# A Helical Minibinder on a Bacterial HIT Family Protein

The surface covered by the binder lies on a bacterial HIT family protein. It comprises a short N-terminal helix and several neighboring loops, where nonpolar side chains sit among charged ones. The binder, 90 residues long, faces it mainly with its third and fourth helices. All structures here are modeled, and every effect on binding is a prediction drawn from them, not a measurement.

Target sequence: MSDDVFCRIISGELPCRKIYEDEHTLVFLDAADDVDGHTLVIPKKHVKNILDCDKETLAHVIETVQKVAKHYVDDCGWGGVDVMNANEPCAGQTVFHLHFHLVPRKADDGLPSFPKYTGTKLSKDELWQSLKMV

Starting binder sequence: GWYDLDYVAEKFKESKAEYYRELFEEIRELLPGFDDEEFVYNIESEAYYLLFFAAQAIASGADDDELEAYRKSLRKLIEELKDELKEERQ

A model of the two together, with the target as the first chain:
Amino acid sequence: MSDDVFCRIISGELPCRKIYEDEHTLVFLDAADDVDGHTLVIPKKHVKNILDCDKETLAHVIETVQKVAKHYVDDCGWGGVDVMNANEPCAGQTVFHLHFHLVPRKADDGLPSFPKYTGTKLSKDELWQSLKMV
Amino acid sequence: GWYDLDYVAEKFKESKAEYYRELFEEIRELLPGFDDEEFVYNIESEAYYLLFFAAQAIASGADDDELEAYRKSLRKLIEELKDELKEERQ
Repeated sequence: MSDDVFCRIISGELPCRKIYEDEHTLVFLDAADDVDGHTLVIPKKHVKNILDCDKETLAHVIETVQKVAKHYVDDCGWGGVDVMNANEPCAGQTVFHLHFHLVPRKADDGLPSFPKYTGTKLSKDELWQSLKMV
Repeated sequence: GWYDLDYVAEKFKESKAEYYRELFEEIRELLPGFDDEEFVYNIESEAYYLLFFAAQAIASGADDDELEAYRKSLRKLIEELKDELKEERQ
């Protein structure tokens, strides 16, 4: 289905707390109450994630991510911003409409920045050989 | 995003929003009619988005216009699923 819940937010069928909008992108507060200022940046064009996104749409989204992150730091008094994006269900993607999460940060806010991983199963050389593009 | 069916079902057990629970169960009853796992996962995730935020809106005292928007969107999803099942069976 190409009419997902974010498409319905873009059209105004569903409510949102809008932060910014231009011709190509929409920015709104995530409805979850998990952390102060949890923000979503989405393209208005329906693309699933970065794996099927055209270059122009991706550029618009990343430019808006930068603009909003700068606004939070420069104008709103935050000290930094986490930027996150999950692609495919195994990485945690739930809504199949490209979205970036911004979480504004302050010094000593007590929030984790990176997940804790359990280490590698393959050697660095094995991973390098399998992943390199050159 | 956490759009786990068990998580949302638990939230609605603590919620007194029986109408949203009925809409959720209707979606769950329709999903076995589809054999595309990614489609089913996507629909479950969208239903959870709507149900999760409807539950939070109820708990925070949102006005009826906001609640109606969530109800309307869930009903639209149900009708779209029913229409898709009719077309696939033909």

All mutations are in the binder. Each mutant is compared with the parent sequence, the best design up to that point.

## 1. Gly1Arg and Glu38Asp

Gly1 grazes target Thr94, while Glu38, in helix 3, pairs with target Lys48 and rests against Phe96. The mutant ranks about level with the parent sequence, which stays. Arg1 finds no steady partner and Asp38 loses both contacts, suggesting that neither is essential.

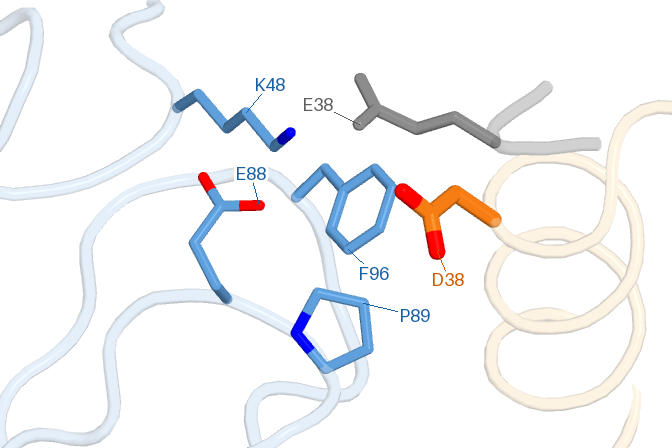
Glu38Asp near target Lys48, Glu88 and Phe96, with the old side chain gray, the new one orange and target residues blue. The close-ups each come from a single predicted structure, whose polar contacts are dashed; the text counts only contacts that most of the models share.

## 2. Glu80Asp and Glu84Thr

In helix 4, both glutamates touch target Met1, Glu84 only faintly, and Glu80 forms a salt bridge with target Arg8. The pair is predicted to be tolerated, without gain, and is not kept. The shorter Asp80 retains Met1 but loses the bridge, which appears dispensable.

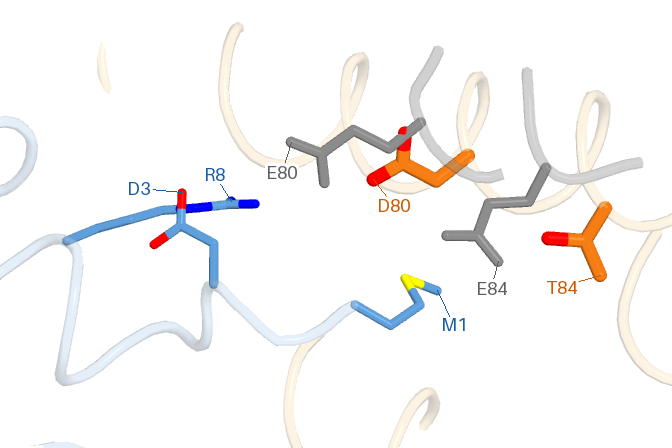
Glu80Asp and Glu84Thr beside target Met1, Asp3 and Arg8.

## 3. Tyr41Arg and Tyr70Gln

Tyr41, in helix 3, lies against target Pro89, Thr94 and Phe96 and hydrogen-bonds to the Gln93 backbone. Tyr70, in helix 4, covers target Leu14 and Pro15. The mutant scores below the parent sequence and is dropped. It has no reliable placement, perhaps because two nonpolar patches lose their aromatic cover at once.

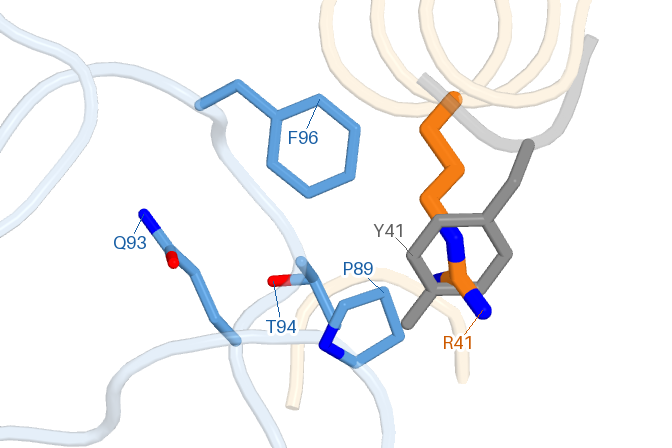
Tyr41Arg with target Pro89, Gln93, Thr94 and Phe96.

## 4. Tyr70Ser and Leu77Pro

Tyr70 covers target Leu14 and Pro15, and Leu77 brushes target Met1. This combination is predicted to be severely damaging and is discarded. Its binding mode is uncertain, but serine offers little nonpolar surface and proline probably disrupts helix 4.

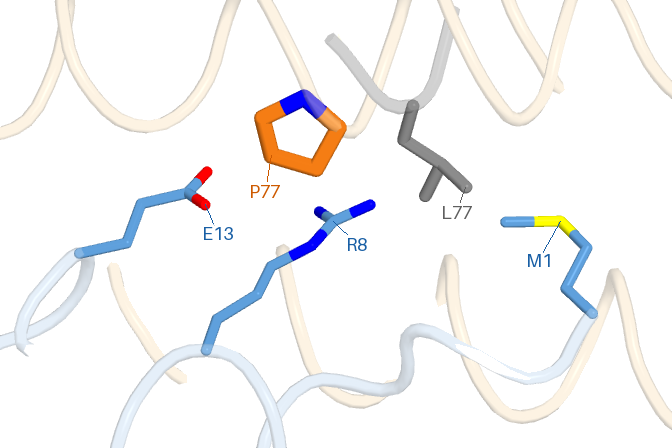
Leu77Pro, overlaid on the parent pose, near target Met1, Arg8 and Glu13.

## 5. Phe53Met

Phe53, in helix 3, contacts target Ala31. The mutant ranks higher and becomes the parent sequence. Met53 reaches target Ile9, and binder Tyr49 gains a hydrogen bond to the target's Ala31 backbone. A flexible nonpolar chain may fit here better than a rigid ring.

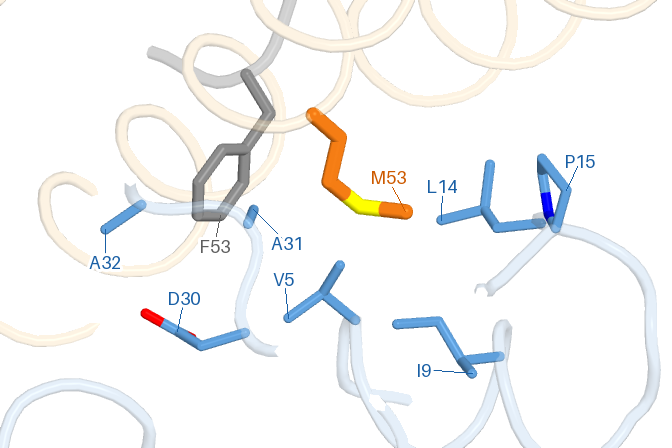
Phe53Met among target Val5, Ile9, Leu14 and Ala31.

## 6. Tyr41Ile and Glu80Lys

Tyr41 spans target Pro89, Gln93, Thr94 and Phe96, and Glu80 pairs with target Arg8. The mutant is inferior by the score and is set aside. Ile41 retains only Pro89, and Lys80 has no lasting contact. Since mutant 2 sheds the same salt bridge harmlessly, the tyrosine is the likelier loss, though the charge reversal may contribute.

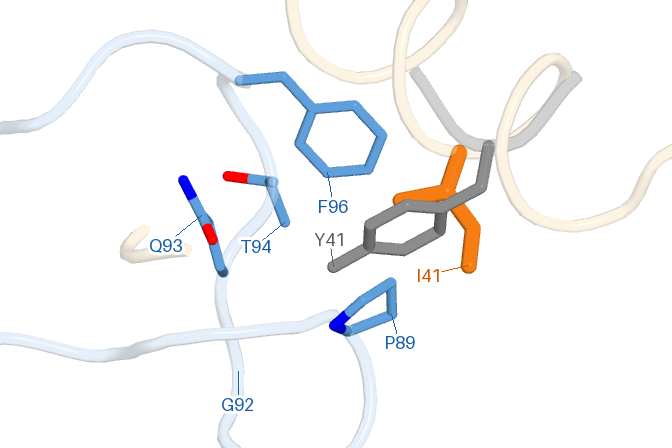
Tyr41Ile with target Pro89, Gln93, Thr94 and Phe96.

## 7. Tyr41Met and Ser60Thr

Tyr41 lies across the target's Pro89 to Phe96 stretch, while Ser60, in helix 3, skims target Arg17. The mutant ranks lower, so the parent sequence stands. Thr60 behaves much like serine, but Met41 touches only Pro89. Nonpolar character alone seems unable to replace the tyrosine.

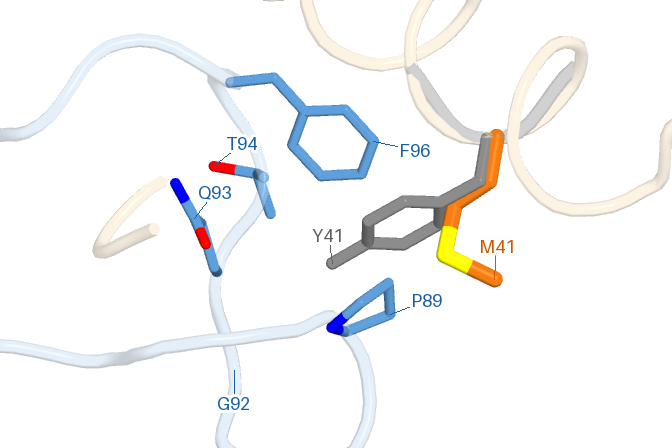
Tyr41Met beside target Pro89, Thr94 and Phe96.

## 8. Tyr41Phe and Ser73Arg

Tyr41 hydrogen-bonds to the target's Gln93 backbone, and Ser73, in helix 4, lightly meets target Arg8, Glu13 and Leu14. The mutant scores far below the parent sequence and is rejected. Phe41 loses that bond and the Pro89 contact. Arg73 pairs with Glu13 but presses against the like-charged Arg8. Either change could be responsible.

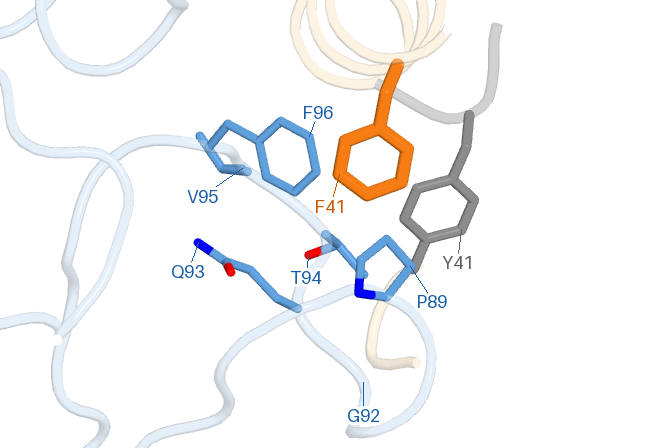
Tyr41Phe with target Pro89, Gln93, Thr94 and Phe96.

## 9. Tyr3Asp and Leu77Phe

Tyr3, in a loop, now has no steady partner, and Leu77 contacts target Met1. The ranking is essentially unchanged, and so is the parent sequence. Asp3 remains unengaged, while Phe77 touches both Met1 and Arg8 of the target, extra contact that brings no evident benefit.

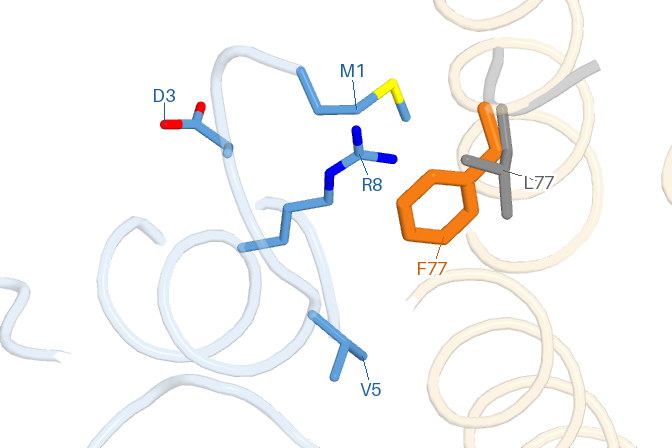
Leu77Phe near target Met1, Val5 and Arg8.

## 10. Glu66Met and Ala69Gly

In helix 4, Glu66 rests on target Pro15, and Ala69 grazes target Glu13 and Leu14. The mutant is far inferior by the score and is dropped. The model cannot place it with confidence. Glycine may loosen the helix, but the two effects cannot be separated.

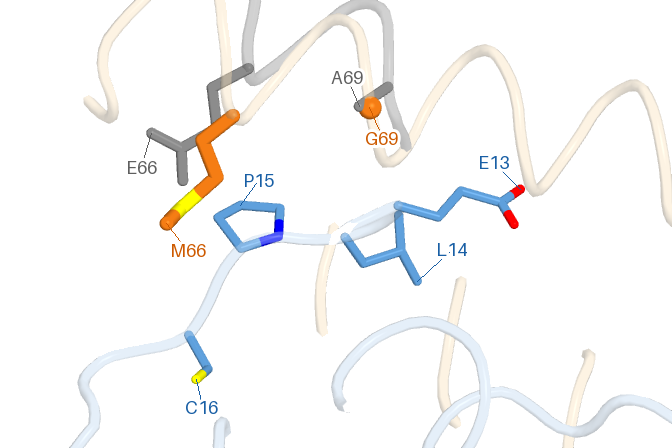
Glu66Met and Ala69Gly, overlaid on the parent pose, near target Glu13, Leu14 and Pro15.

## 11. Tyr49Phe and Gln56Glu

In helix 3, Tyr49 nestles against target Val5, Phe6 and Ala31, hydrogen-bonding to Asp30 and the Ala31 backbone. Gln56 hydrogen-bonds to target Asp33. The pair is predicted to be strongly damaging and is not retained. No dependable pose emerges, plausibly because both hydrogen-bond donors disappear and a negative charge arrives beside an acidic loop.

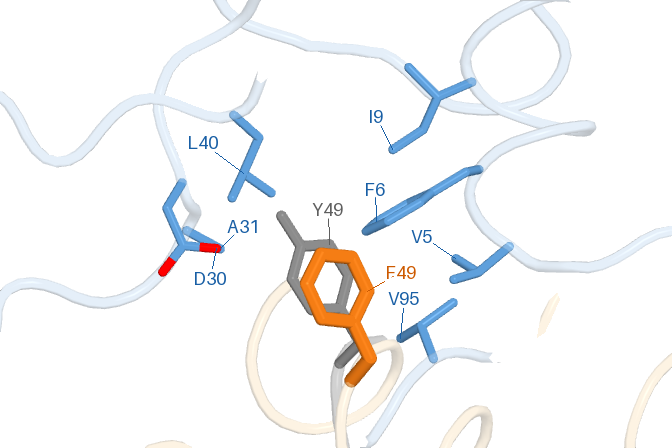
Tyr49Phe among target Val5, Phe6, Asp30 and Ala31.

## 12. Glu46Asn and Phe52Met

In helix 3, Glu46 hydrogen-bonds to the target's Val5 backbone but lies against the like-charged Asp4. Phe52 touches target Ala31. The mutations are predicted to be advantageous, and both enter the parent sequence. Asn46 keeps the hydrogen bond without the charge, and Met52 extends to target Ala32. Reduced repulsion, broader packing or both may explain the gain.

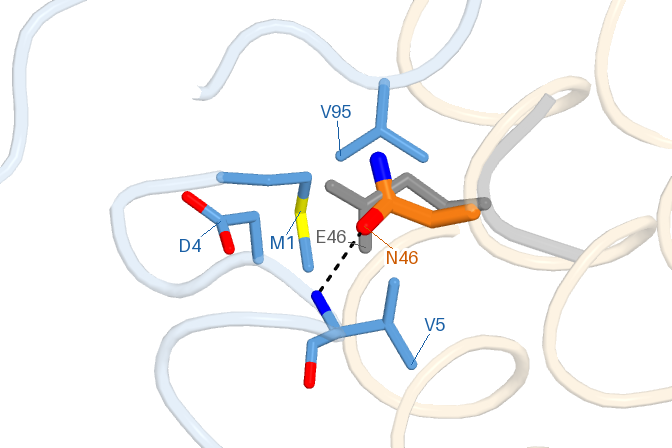
Glu46Asn beside target Met1, Asp4 and Val5.

## 13. Met53Tyr and Ser73Met

Met53 contacts target Ile9 and Leu14, while Ser73 only brushes target Arg8, Glu13 and Leu14. The mutant ranks far lower and is discarded. Tyr53 meets target Val5, Ile9 and Ala31, and Met73 presses on all three of serine's neighbors. The contacts show no obvious defect, although added bulk may crowd the interface.

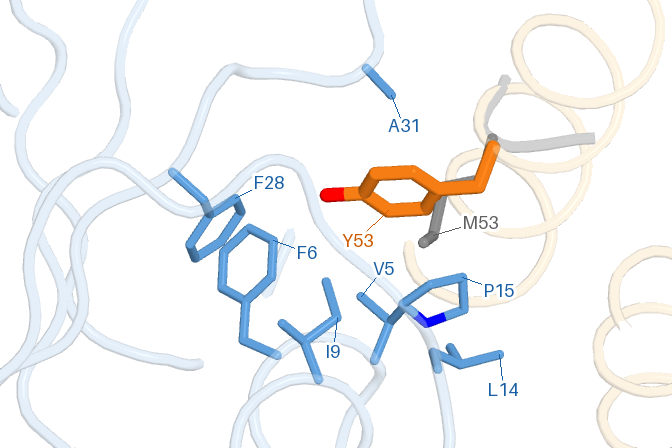
Met53Tyr among target Val5, Ile9, Leu14 and Ala31.

## 14. Ser60Glu and Lys76Asp

Ser60 now hydrogen-bonds to target Arg17, and Lys76, in helix 4, lies against the like-charged target Arg8. The mutant scores above the parent sequence and replaces it. Glu60 forms a salt bridge with Arg17, and Asp76 another with Arg8. Together these probably outweigh the new proximity of Asp76 to target Glu13.

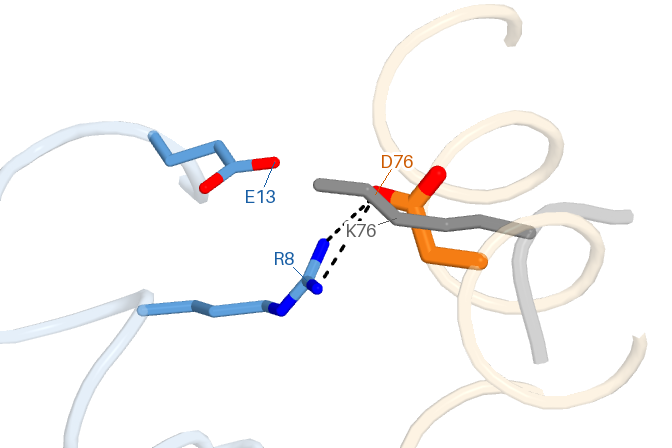
Lys76Asp with target Arg8 and Glu13.

## 15. Met53Val

Met53 bridges target Ile9 and Leu14. The mutation is predicted to be damaging, so methionine stays. Val53 reaches neither residue and only skims target Ala31. It is probably too short, and its branched shape is also less suited to a helix.

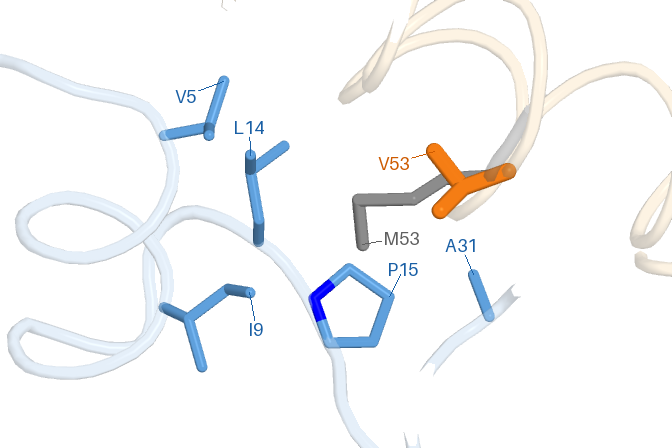
Met53Val near target Ile9, Leu14 and Ala31.

## 16. Ala69Glu

Ala69 sits at the edge of target Glu13 and Leu14. The mutant ranks lower and is not kept. Glu69 gains no firm contact, and binder Lys72 loses its salt bridge to target Glu13. Another acid here may upset the local charge pairing.

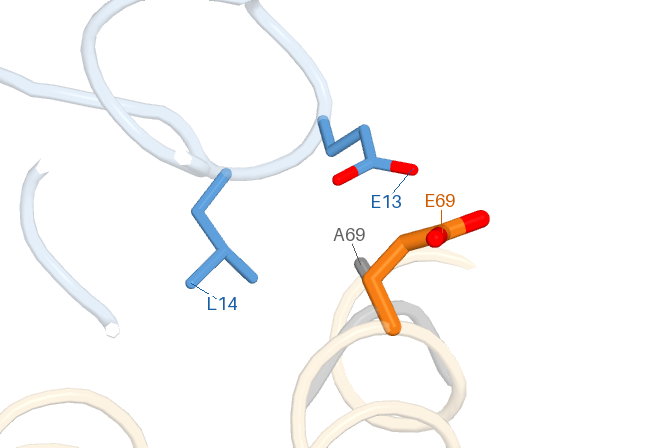
Ala69Glu beside target Glu13 and Leu14.

## 17. Glu38Asp and Glu60Asp

Glu38 pairs with target Lys48, and Glu60 with target Arg17. Shortening both is predicted to be tolerated, leaving the parent sequence in place. Both salt bridges survive this time, so either acid appears to serve.

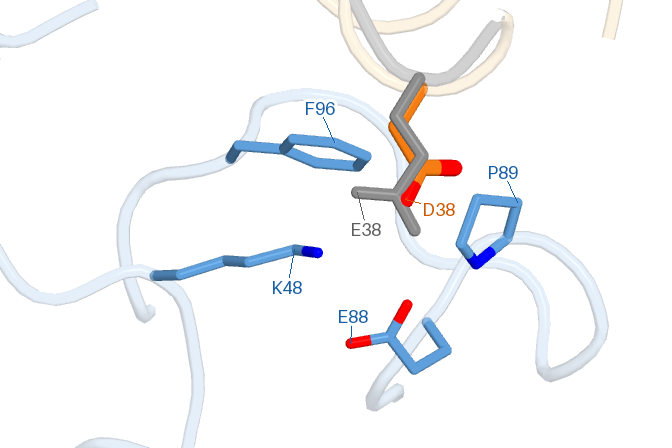
Glu38Asp with target Lys48, Glu88 and Phe96.

## 18. Tyr7Phe and Asn42Glu

Tyr7, in helix 1, grazes target Asp33. Asn42, in helix 3, touches target Phe96 and hydrogen-bonds to its backbone. The mutant scores about the same and is not adopted. Phe7 has no steady contact, while Glu42 bonds to the target's Met1 backbone instead, apparently an even trade.

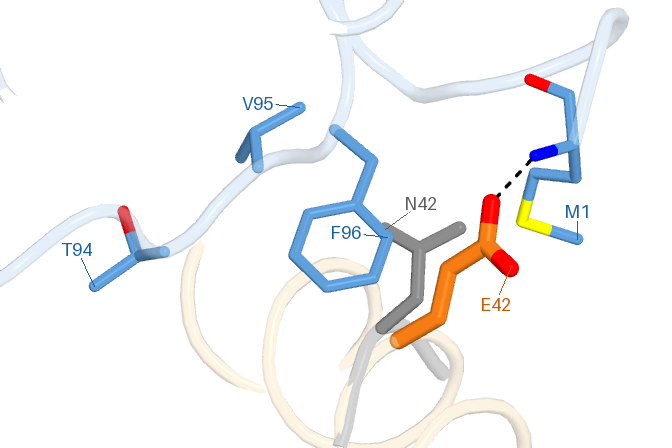
Asn42Glu near target Met1, Val95 and Phe96.

## What the target asks of a binder

The best design is mutant 14, carrying Glu46Asn, Phe52Met, Phe53Met, Ser60Glu and Lys76Asp. It ranks far above the starting binder, and its interface is modeled with confidence.

Final binder sequence: GWYDLDYVAEKFKESKAEYYRELFEEIRELLPGFDDEEFVYNIESNAYYLLMMAAQAIAEGADDDELEAYRKSLRDLIEELKDELKEERQ

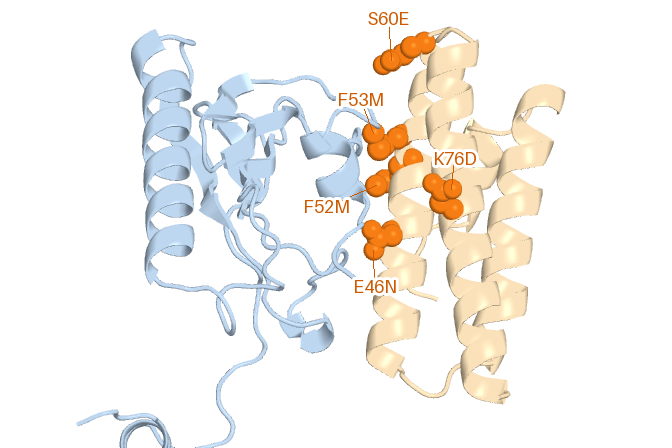
The final complex, with the target pale blue, the binder pale orange and side chains that differ from the start as orange spheres.

The predictions favor tyrosines at binder positions 41 and 49, which combine packing with hydrogen bonds, and at 70, over target Leu14 and Pro15. Every replacement of these ranks lower, though each comes with a second mutation. The clearest preference is at 53, where long, flexible methionine outranks both phenylalanine and valine beside target Ile9 and Leu14.

Other preferences emerge in pairs: a neutral hydrogen-bonding residue at 46 with methionine at 52, and acids at 60 and 76 facing target Arg17 and Arg8. Binder positions 38, 42 and 80 appear more forgiving.

The predictions argue against an acid at binder position 69 and, less directly, against an acid at 56, bulky side chains at 73, and proline or glycine within helix 4.